Biochemist: Our target is a DUF7793 domain-containing protein from Flavobacteriaceae: MSKMIGFNNAMFWTDEANILYCEFNNDDAGAKLELSLLKSYIAAIIKLCNGKAMPFIIDLKGARGTFSIAAAKYLASNPELEKLKISESYISNTIGTKLLIGFYKRLYDPITPFGVFKDIAAAKKHSLAIKNNLYESN

The starting design is a 64-residue minibinder: MSDDDDIVTVTLRADGETSIFEFASLRSFFRQLPRIRRRIGPTNAARLLAVLVRYLIDRARARQ

The two are predicted to dock like this:
């Protein structure tokens, strides 16, 4: 079973709590995430989840650049990925990124619970709380 | 050494557990190495690097 899958500008891994981590670290502010690379990232995420639904933590502190509308729509409409996402916790230090995440989620994926946090500890606490509530109810 | 099209897979056995690490290329591995070290600790990062270096040495010898 894969534990970690790395790319030039992104890293994906899981931990013993079965949380799926995504860390984006692109140096190029003019870069745009193309659909073909996004498909590779999604394939890696699906492989790491290995059929188990998980909270996702998406660390954008090192991310620069944008993604295409085609990539955004593909991400939002991927049914296999949708089944695996219990929640999304984004980590960002900038107001601009926080606003973009909010707009994106409202337009393309209003169903999956999400939050935006300043650090990984807050994001992990939120993710574990959601996971525990799924097993606690009834 | 250029391995830009080849996926790099390393299997690490530690404390009775087997973990698989995949990288899109050697460049991806080295570019992410500081973050790998932060995630799995310096000891496991050194083990991962040692496995990879051994592979590269063996590959270089086989090409002669």
């Amino acid at each position: 079973m894969s534990k970690m899958i790395g790319f030039n500008n992104a890293m994906f891994w899981t931990d013993e709590a079965n949380i799926l981590y995504c860390e984006f670290n692109n140096d190029d502010a003019g870069a745009k995430l193309e659909l073909s690379l996004l498909k590779s990232y999604i394939a890696a995420i699906i492989k790491l989840c290995n059929g188990k639904a998980m909270p996702f933590i998406i660390d954008l502190k090192g991310a620069r650049g944008t993604f295409s509308i085609a990539a955004a729509k593909y991400l939002a409409s991927n049914p296999e990925l949708e089944k695996l996402k219990i929640s999304e916790s984004y980590i960002s230090n900038t107001i601009g990124t926080k606003l973009l995440i909010g707009f994106y989620k409202r337009l393309y994926d209003p169903i999956t619970p999400f939050g935006v946090f300043k650090d990984i500890a807050a994001a992990k606490k939120h993710s574990l709380a959601i996971k525990n509530n799924l097993y606690e109810s009834n | 050494m250029s391995d830009d099209d080849d996926i790099v897979t390393v299997t690490l056995r530690a404390d009775g557990e087997t973990s698989i690490f995949e990288f899109a290329s050697l460049r991806s591995f080295f570019r992410q190495l500081p973050r790998i070290r932060r995630r799995i600790g310096p000891t496991n990062a050194a083990r991962l690097l040692a496995v990879l270096v051994r592979y590269l040495i063996d590959r270089a010898r086989a090409r002669q």

How does it sit?

Structural biologist: Its second strand pairs with the target's N-terminal strand, I20 and E22 making backbone hydrogen bonds to target K3, M4 and G6. Its first helix lies alongside, with Q32 against target M11 and R39 against target W13. All structures and binding outcomes here are computed, not measured.

Biochemist: The first trial changes the binder's I to T at position 20, F to V at 21 and Q to N at 32. Would that improve our hit?

Structural biologist: No, a large predicted setback, with no reliable pose. F21 touches target M4, while Q32 hydrogen-bonds to target F7, N8 and N25. Shorter replacements may not reach, but no single mutation can be blamed.

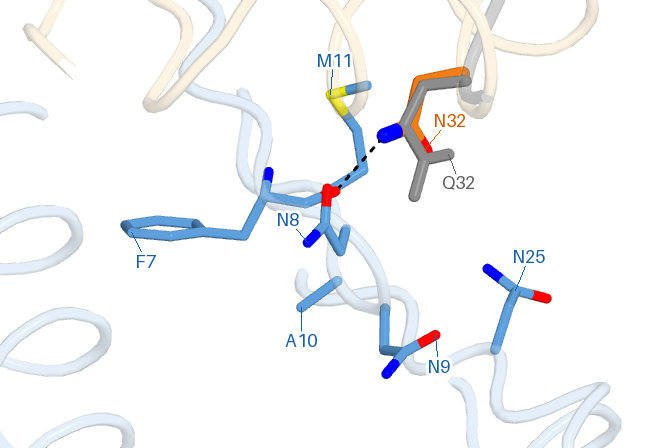
Q to N at position 32, old side chain gray and new orange, with target residues including F7, N8 and N25 in blue. Dashes in these pictures mark polar contacts in a single prediction; the text goes by what most predictions agree on, which may be fewer bonds.

Biochemist: With E to A at position 22, A to V at 24 and R to K at 31, is binding tighter or looser?

Structural biologist: Looser, by prediction, and the placement is uncertain. Alanine cannot keep E22's salt bridge to target K47, and lysine may not reproduce R31's bonds to target N8, N9 and D27.

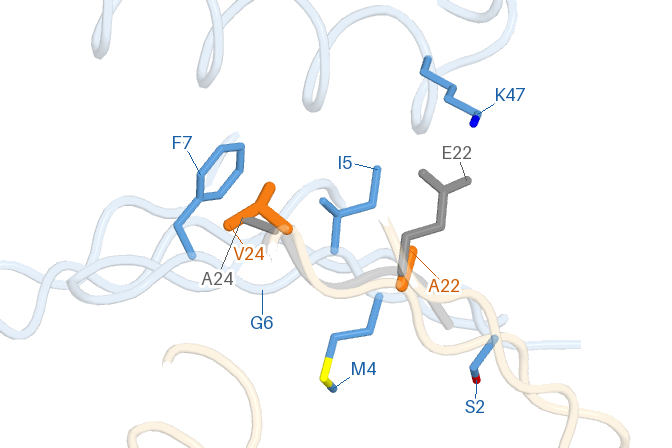
E to A at position 22 and A to V at 24, near target G6, F7 and K47.

Biochemist: Does F to Q at position 23 gain or lose affinity?

Structural biologist: It loses predicted affinity, and no convincing complex forms. F23 rests on target G6. Glycine leaves the backbone exposed, which a flat ring may cover better than a flexible amide.

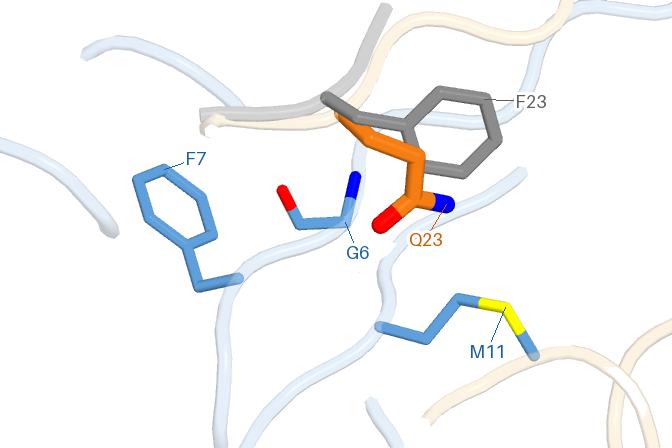
F to Q at position 23, near target G6, F7 and M11.

Biochemist: Is Q to S at position 32 an improvement?

Structural biologist: No, a big predicted step backward, without a dependable pose. Serine is probably too short to bridge target N25 and the backbone of target F7 and N8 as glutamine does.

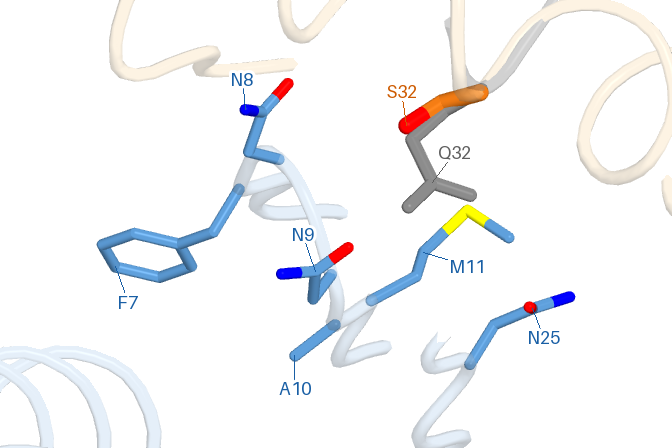
Q to S at position 32, near target F7, N8 and N25.

Biochemist: Would F to A at position 23, R to G at 27 and R to P at 39 compromise the hold?

Structural biologist: Yes, the modelled hold weakens, and the pose is unresolved. R27 only grazes the target, but F23's ring goes, along with R39's packing and its salt bridge to target E23. Glycine and proline may also destabilize the helix.

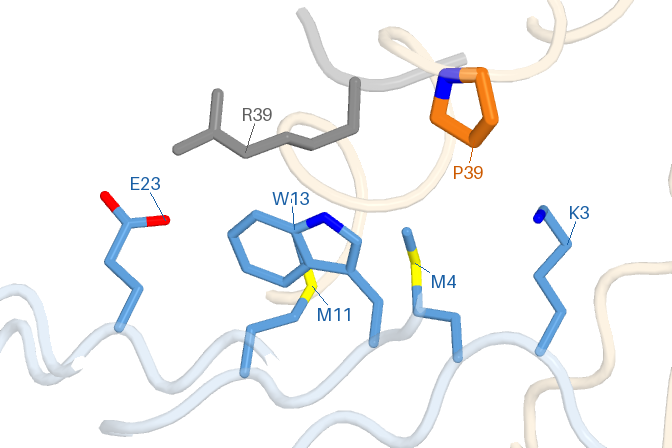
R to P at position 39, overlaid on the earlier pose, near target M4, W13 and E23.

Biochemist: Are I to T at position 20, F to L at 23 and R to E at 35 neutral together?

Structural biologist: Yes, about neutral in the prediction. The binder sits differently, and all three positions lose steady contact, so the contacts don't explain the tie. The start remains the working design.

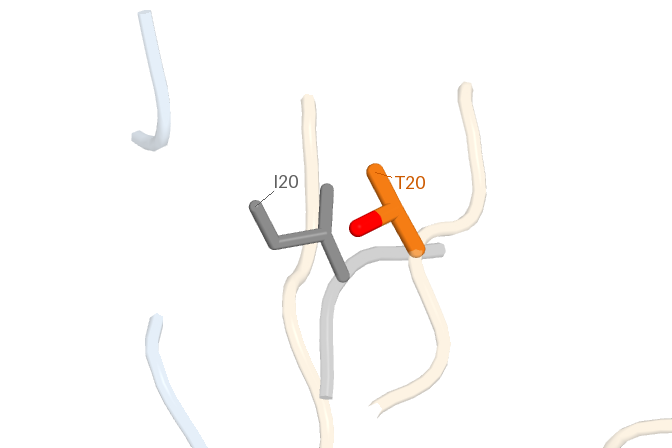
I to T at position 20, with the old binder overlaid on the new pose.

Biochemist: Would E to R at position 17, S to F at 19 and L to F at 33 improve our hit?

Structural biologist: Yes, a predicted improvement, and all three carry forward. Where E17 has no lasting contact, R17 hydrogen-bonds to target S2 and pairs with the oppositely charged target E16. Position 19 moves its packing from target K3 to S2, and binder I20 gains a backbone bond there. Position 33 stays off the interface, so the strand mutations seem the likelier contributors.

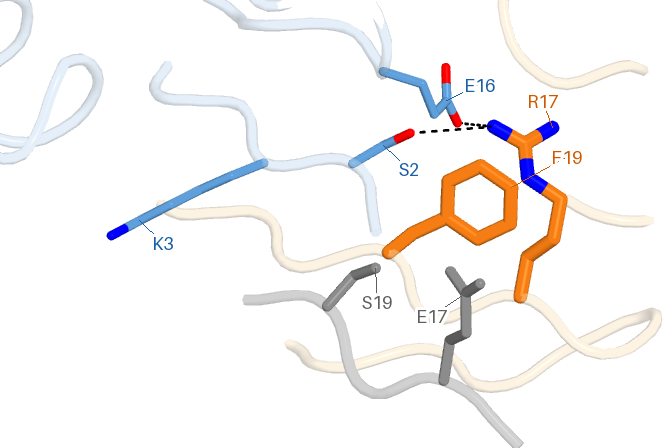
S to F at position 19 and E to R at 17, near target S2, K3 and E16.

Biochemist: Against that working design, do F to H at position 23, A to S at 24 and R to H at 35 make binding tighter or looser?

Structural biologist: Tighter, as modelled, and these are kept too. Positions 23 and 24 leave target G6 for N8, whose amide suits polar partners: H23 lies against it and S24 hydrogen-bonds to it. H35 retains the contact with target N25. The strand pairing slides, so binder T18 now bonds to target M4 and binder I20 to target G6. The credit belongs to the set.

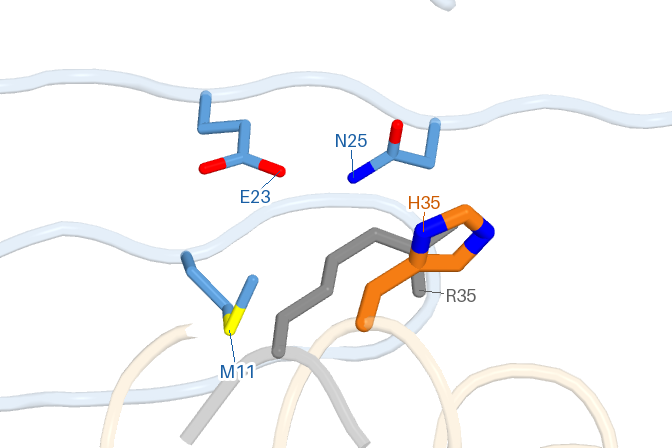
R to H at position 35, near target M11, E23 and N25.

Biochemist: Do Q to L at position 32, R to N at 39 and I to M at 40 gain or lose affinity?

Structural biologist: They lose much predicted affinity, leaving no trustworthy pose. Leucine cannot make Q32's side-chain hydrogen bonds to target N9 and N25, and asparagine lacks the charge now linking R39 to target E23 and D59. I40's packing against target M4 may also change.

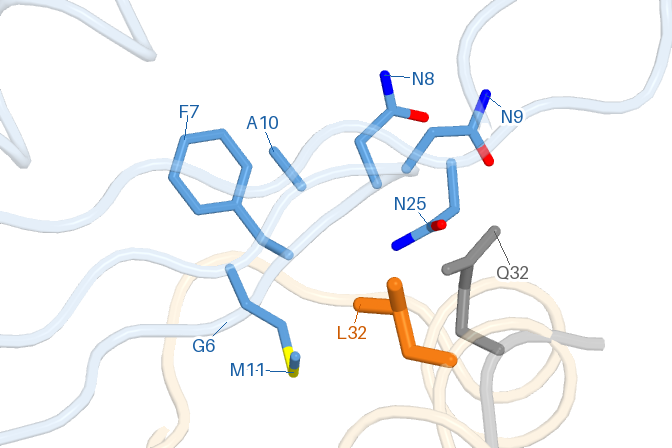
Q to L at position 32, near target N8, N9 and N25.

Biochemist: Is H to E at position 23 an improvement?

Structural biologist: No, the prediction is far worse, with no settled placement. Glutamate replaces the ring against target N8 with a negative charge, which is probably costly to shield from water.

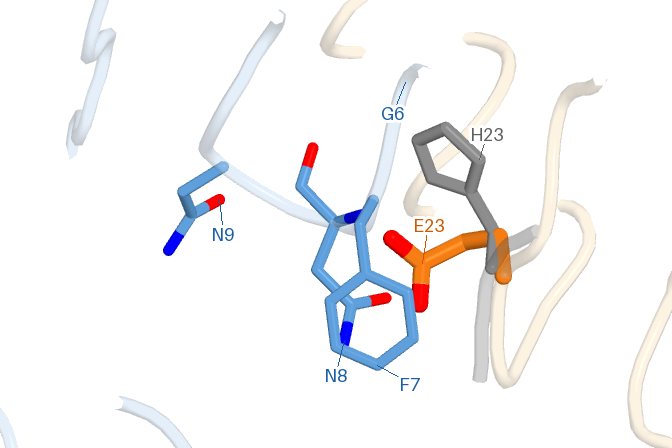
H to E at position 23, overlaid on the earlier pose, near target F7 and N8.

Biochemist: Would H to N at position 23, S to K at 24 and Q to H at 32 compromise the hold?

Structural biologist: Yes, severely in the prediction, and no clear pose emerges. All three original residues touch target N8. The replacements are polar too, suggesting that length and geometry matter here.

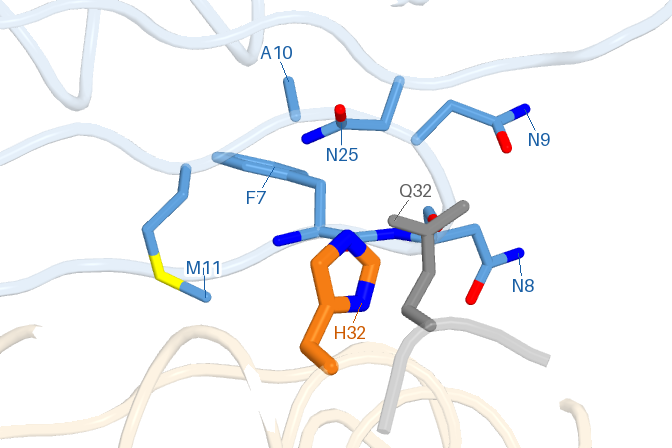
Q to H at position 32, near target N8, N9 and N25.

Biochemist: Are R to T at position 17, F to H at 21 and R to N at 39 neutral?

Structural biologist: No, they're predicted to be very detrimental, and the complex is poorly defined. R17's contact with target S2 is at risk, a polar ring replaces F21 against target M4 and G6, and R39's salt bridges go. Any could contribute.

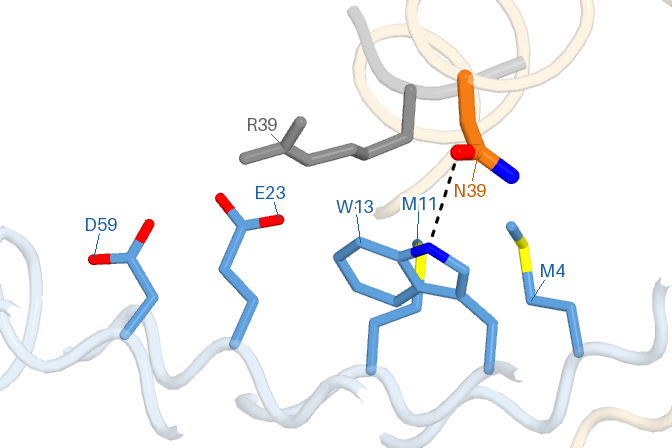
R to N at position 39, near target W13, E23 and D59.

Biochemist: Would F to L at position 21, E to F at 22 and H to Q at 23 improve our hit?

Structural biologist: No, a major computed setback, without a credible pose. The original trio lines target M4, G6, F7 and N8, so reshaping it all may disturb the strand pairing.

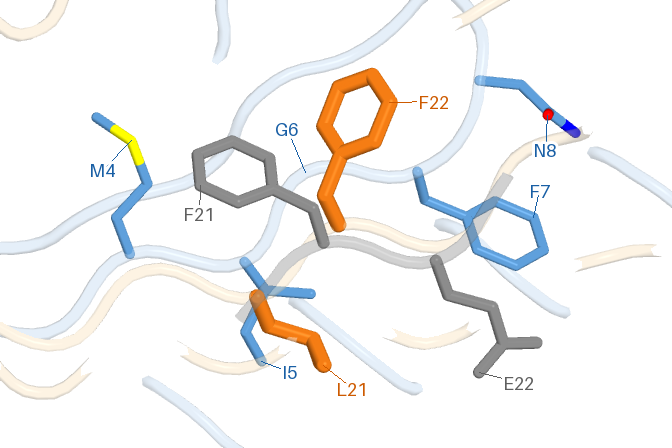
E to F at position 22 and F to L at 21, overlaid on the earlier pose, near target M4, G6 and F7.

Biochemist: With I to V at position 20, H to F at 23 and H to E at 35, tighter or looser?

Structural biologist: Looser, by prediction. The binder adopts another pose, losing I20's backbone bonds and the histidines' contacts with target N8 and N25. Valine has the same backbone groups, so the lost pairing probably reflects the overall move.

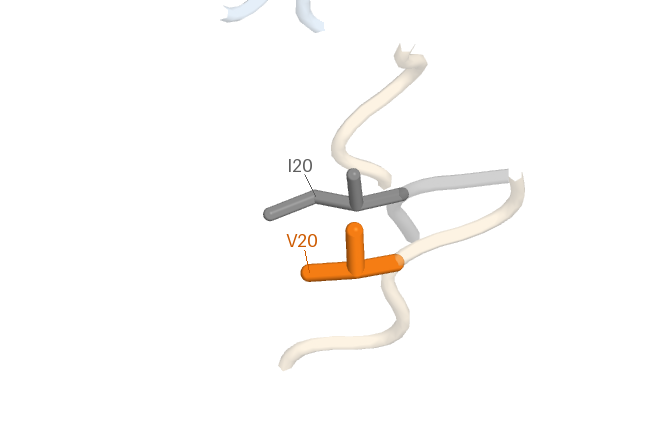
I to V at position 20, with the old binder overlaid on the new pose.

Biochemist: Do R to L at position 17, E to D at 22 and R to Q at 31 gain or lose affinity?

Structural biologist: Predicted affinity falls sharply, and the pose becomes doubtful. R17 touches target S2, and R31 only brushes target D27. E22 pairs with the backbone of target G6 and N8, so aspartate's poor fit in strands is one possible cause.

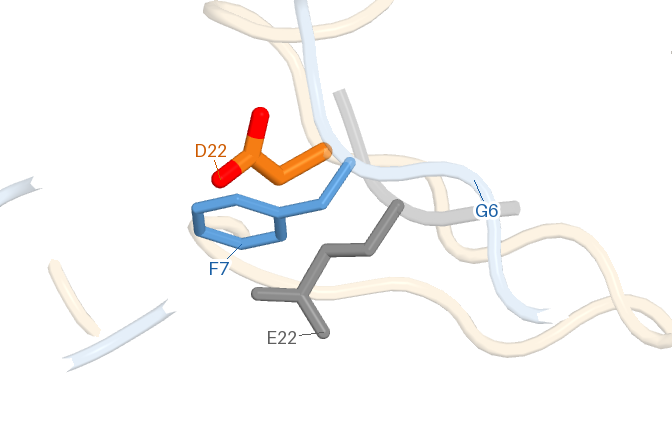
E to D at position 22, overlaid on the earlier pose, near target G6 and F7.

Biochemist: Is E to I at position 22 an improvement?

Structural biologist: Yes, a predicted improvement, and it joins the working design. The contacts are unchanged: backbone bonds to target G6 and N8, and packing against target F7. Isoleucine plausibly steadies the strand and suits that aromatic neighbor better.

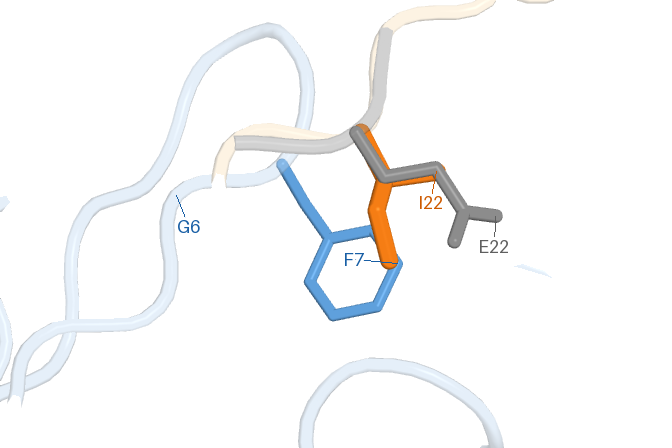
E to I at position 22, near target G6 and F7.

Biochemist: Would F to L at position 21, R to E at 38 and I to M at 40 compromise the hold?

Structural biologist: Yes, it's expected to weaken. L21 scarcely reaches target M4 and G6, which F21 covers, and reversing R38's charge removes its salt bridge to target E23. M40 keeps I40's contact with target M4.

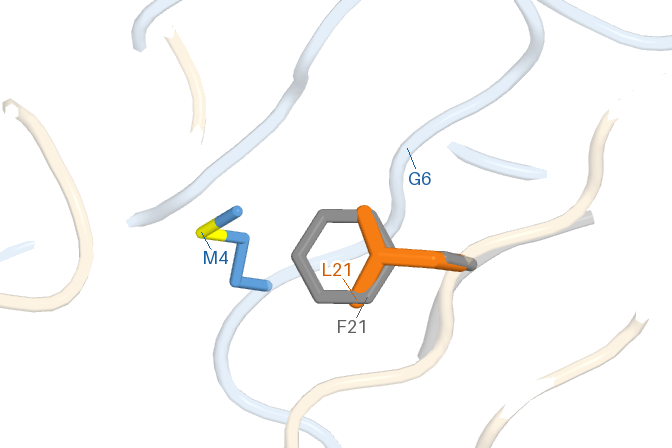
F to L at position 21, near target M4 and G6.

Biochemist: Are R to K at position 17, S to A at 28 and A to R at 60 neutral?

Structural biologist: No, they're predicted to be beneficial, and all are kept. Position 17 trades packing against target S2 for a glancing contact with target M1, position 28 loses its hydrogen bond to target N8, and position 60 stays off the interface. Binder H23 now lies against target F7 and hydrogen-bonds to target N8, while binder I22 and Q32 each lose a bond. These contacts don't clearly explain the gain.

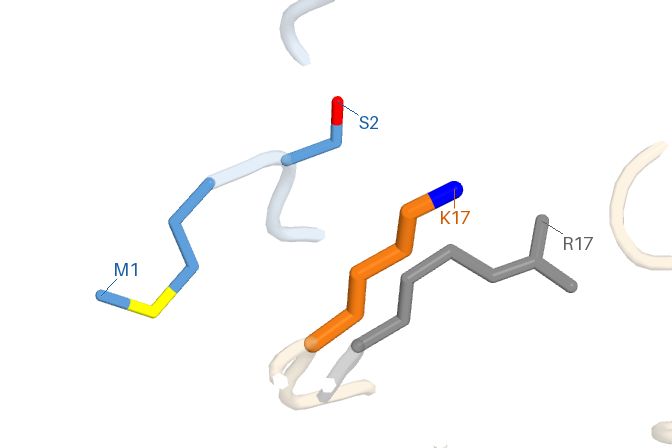
R to K at position 17, near target M1 and S2.

Biochemist: Which design is best overall?

Structural biologist: That one, predicted to bind far better than the start: MSDDDDIVTVTLRADGKTFIFIHSSLRAFFRQFPHIRRRIGPTNAARLLAVLVRYLIDRRRARQ

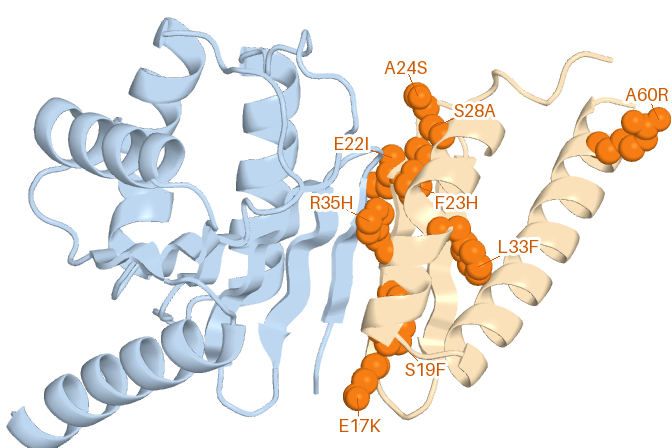
The final complex, target pale blue and binder pale orange, with side chains that differ from the start as orange spheres.

Biochemist: What does this target want from a binder?

Structural biologist: The predictions favor a strand, binder positions 18 to 23, running along target M4 to N8. They prefer hydrophobic F19, I20, F21 and I22, followed by H23 and S24 to hydrogen-bond with target N8. On the binder's helix, H35 meets target N25, nonpolar I36 and I40 cover target M11 and M4, and positively charged R38 and R39 pair with target E23.

Single mutations argue against glutamine or glutamate at binder position 23 and serine at 32, although Q32 is not among the final design's main contacts. Replacing F21 or removing the charge at 38 or 39 also looks unfavorable, but that evidence comes only from combined mutations.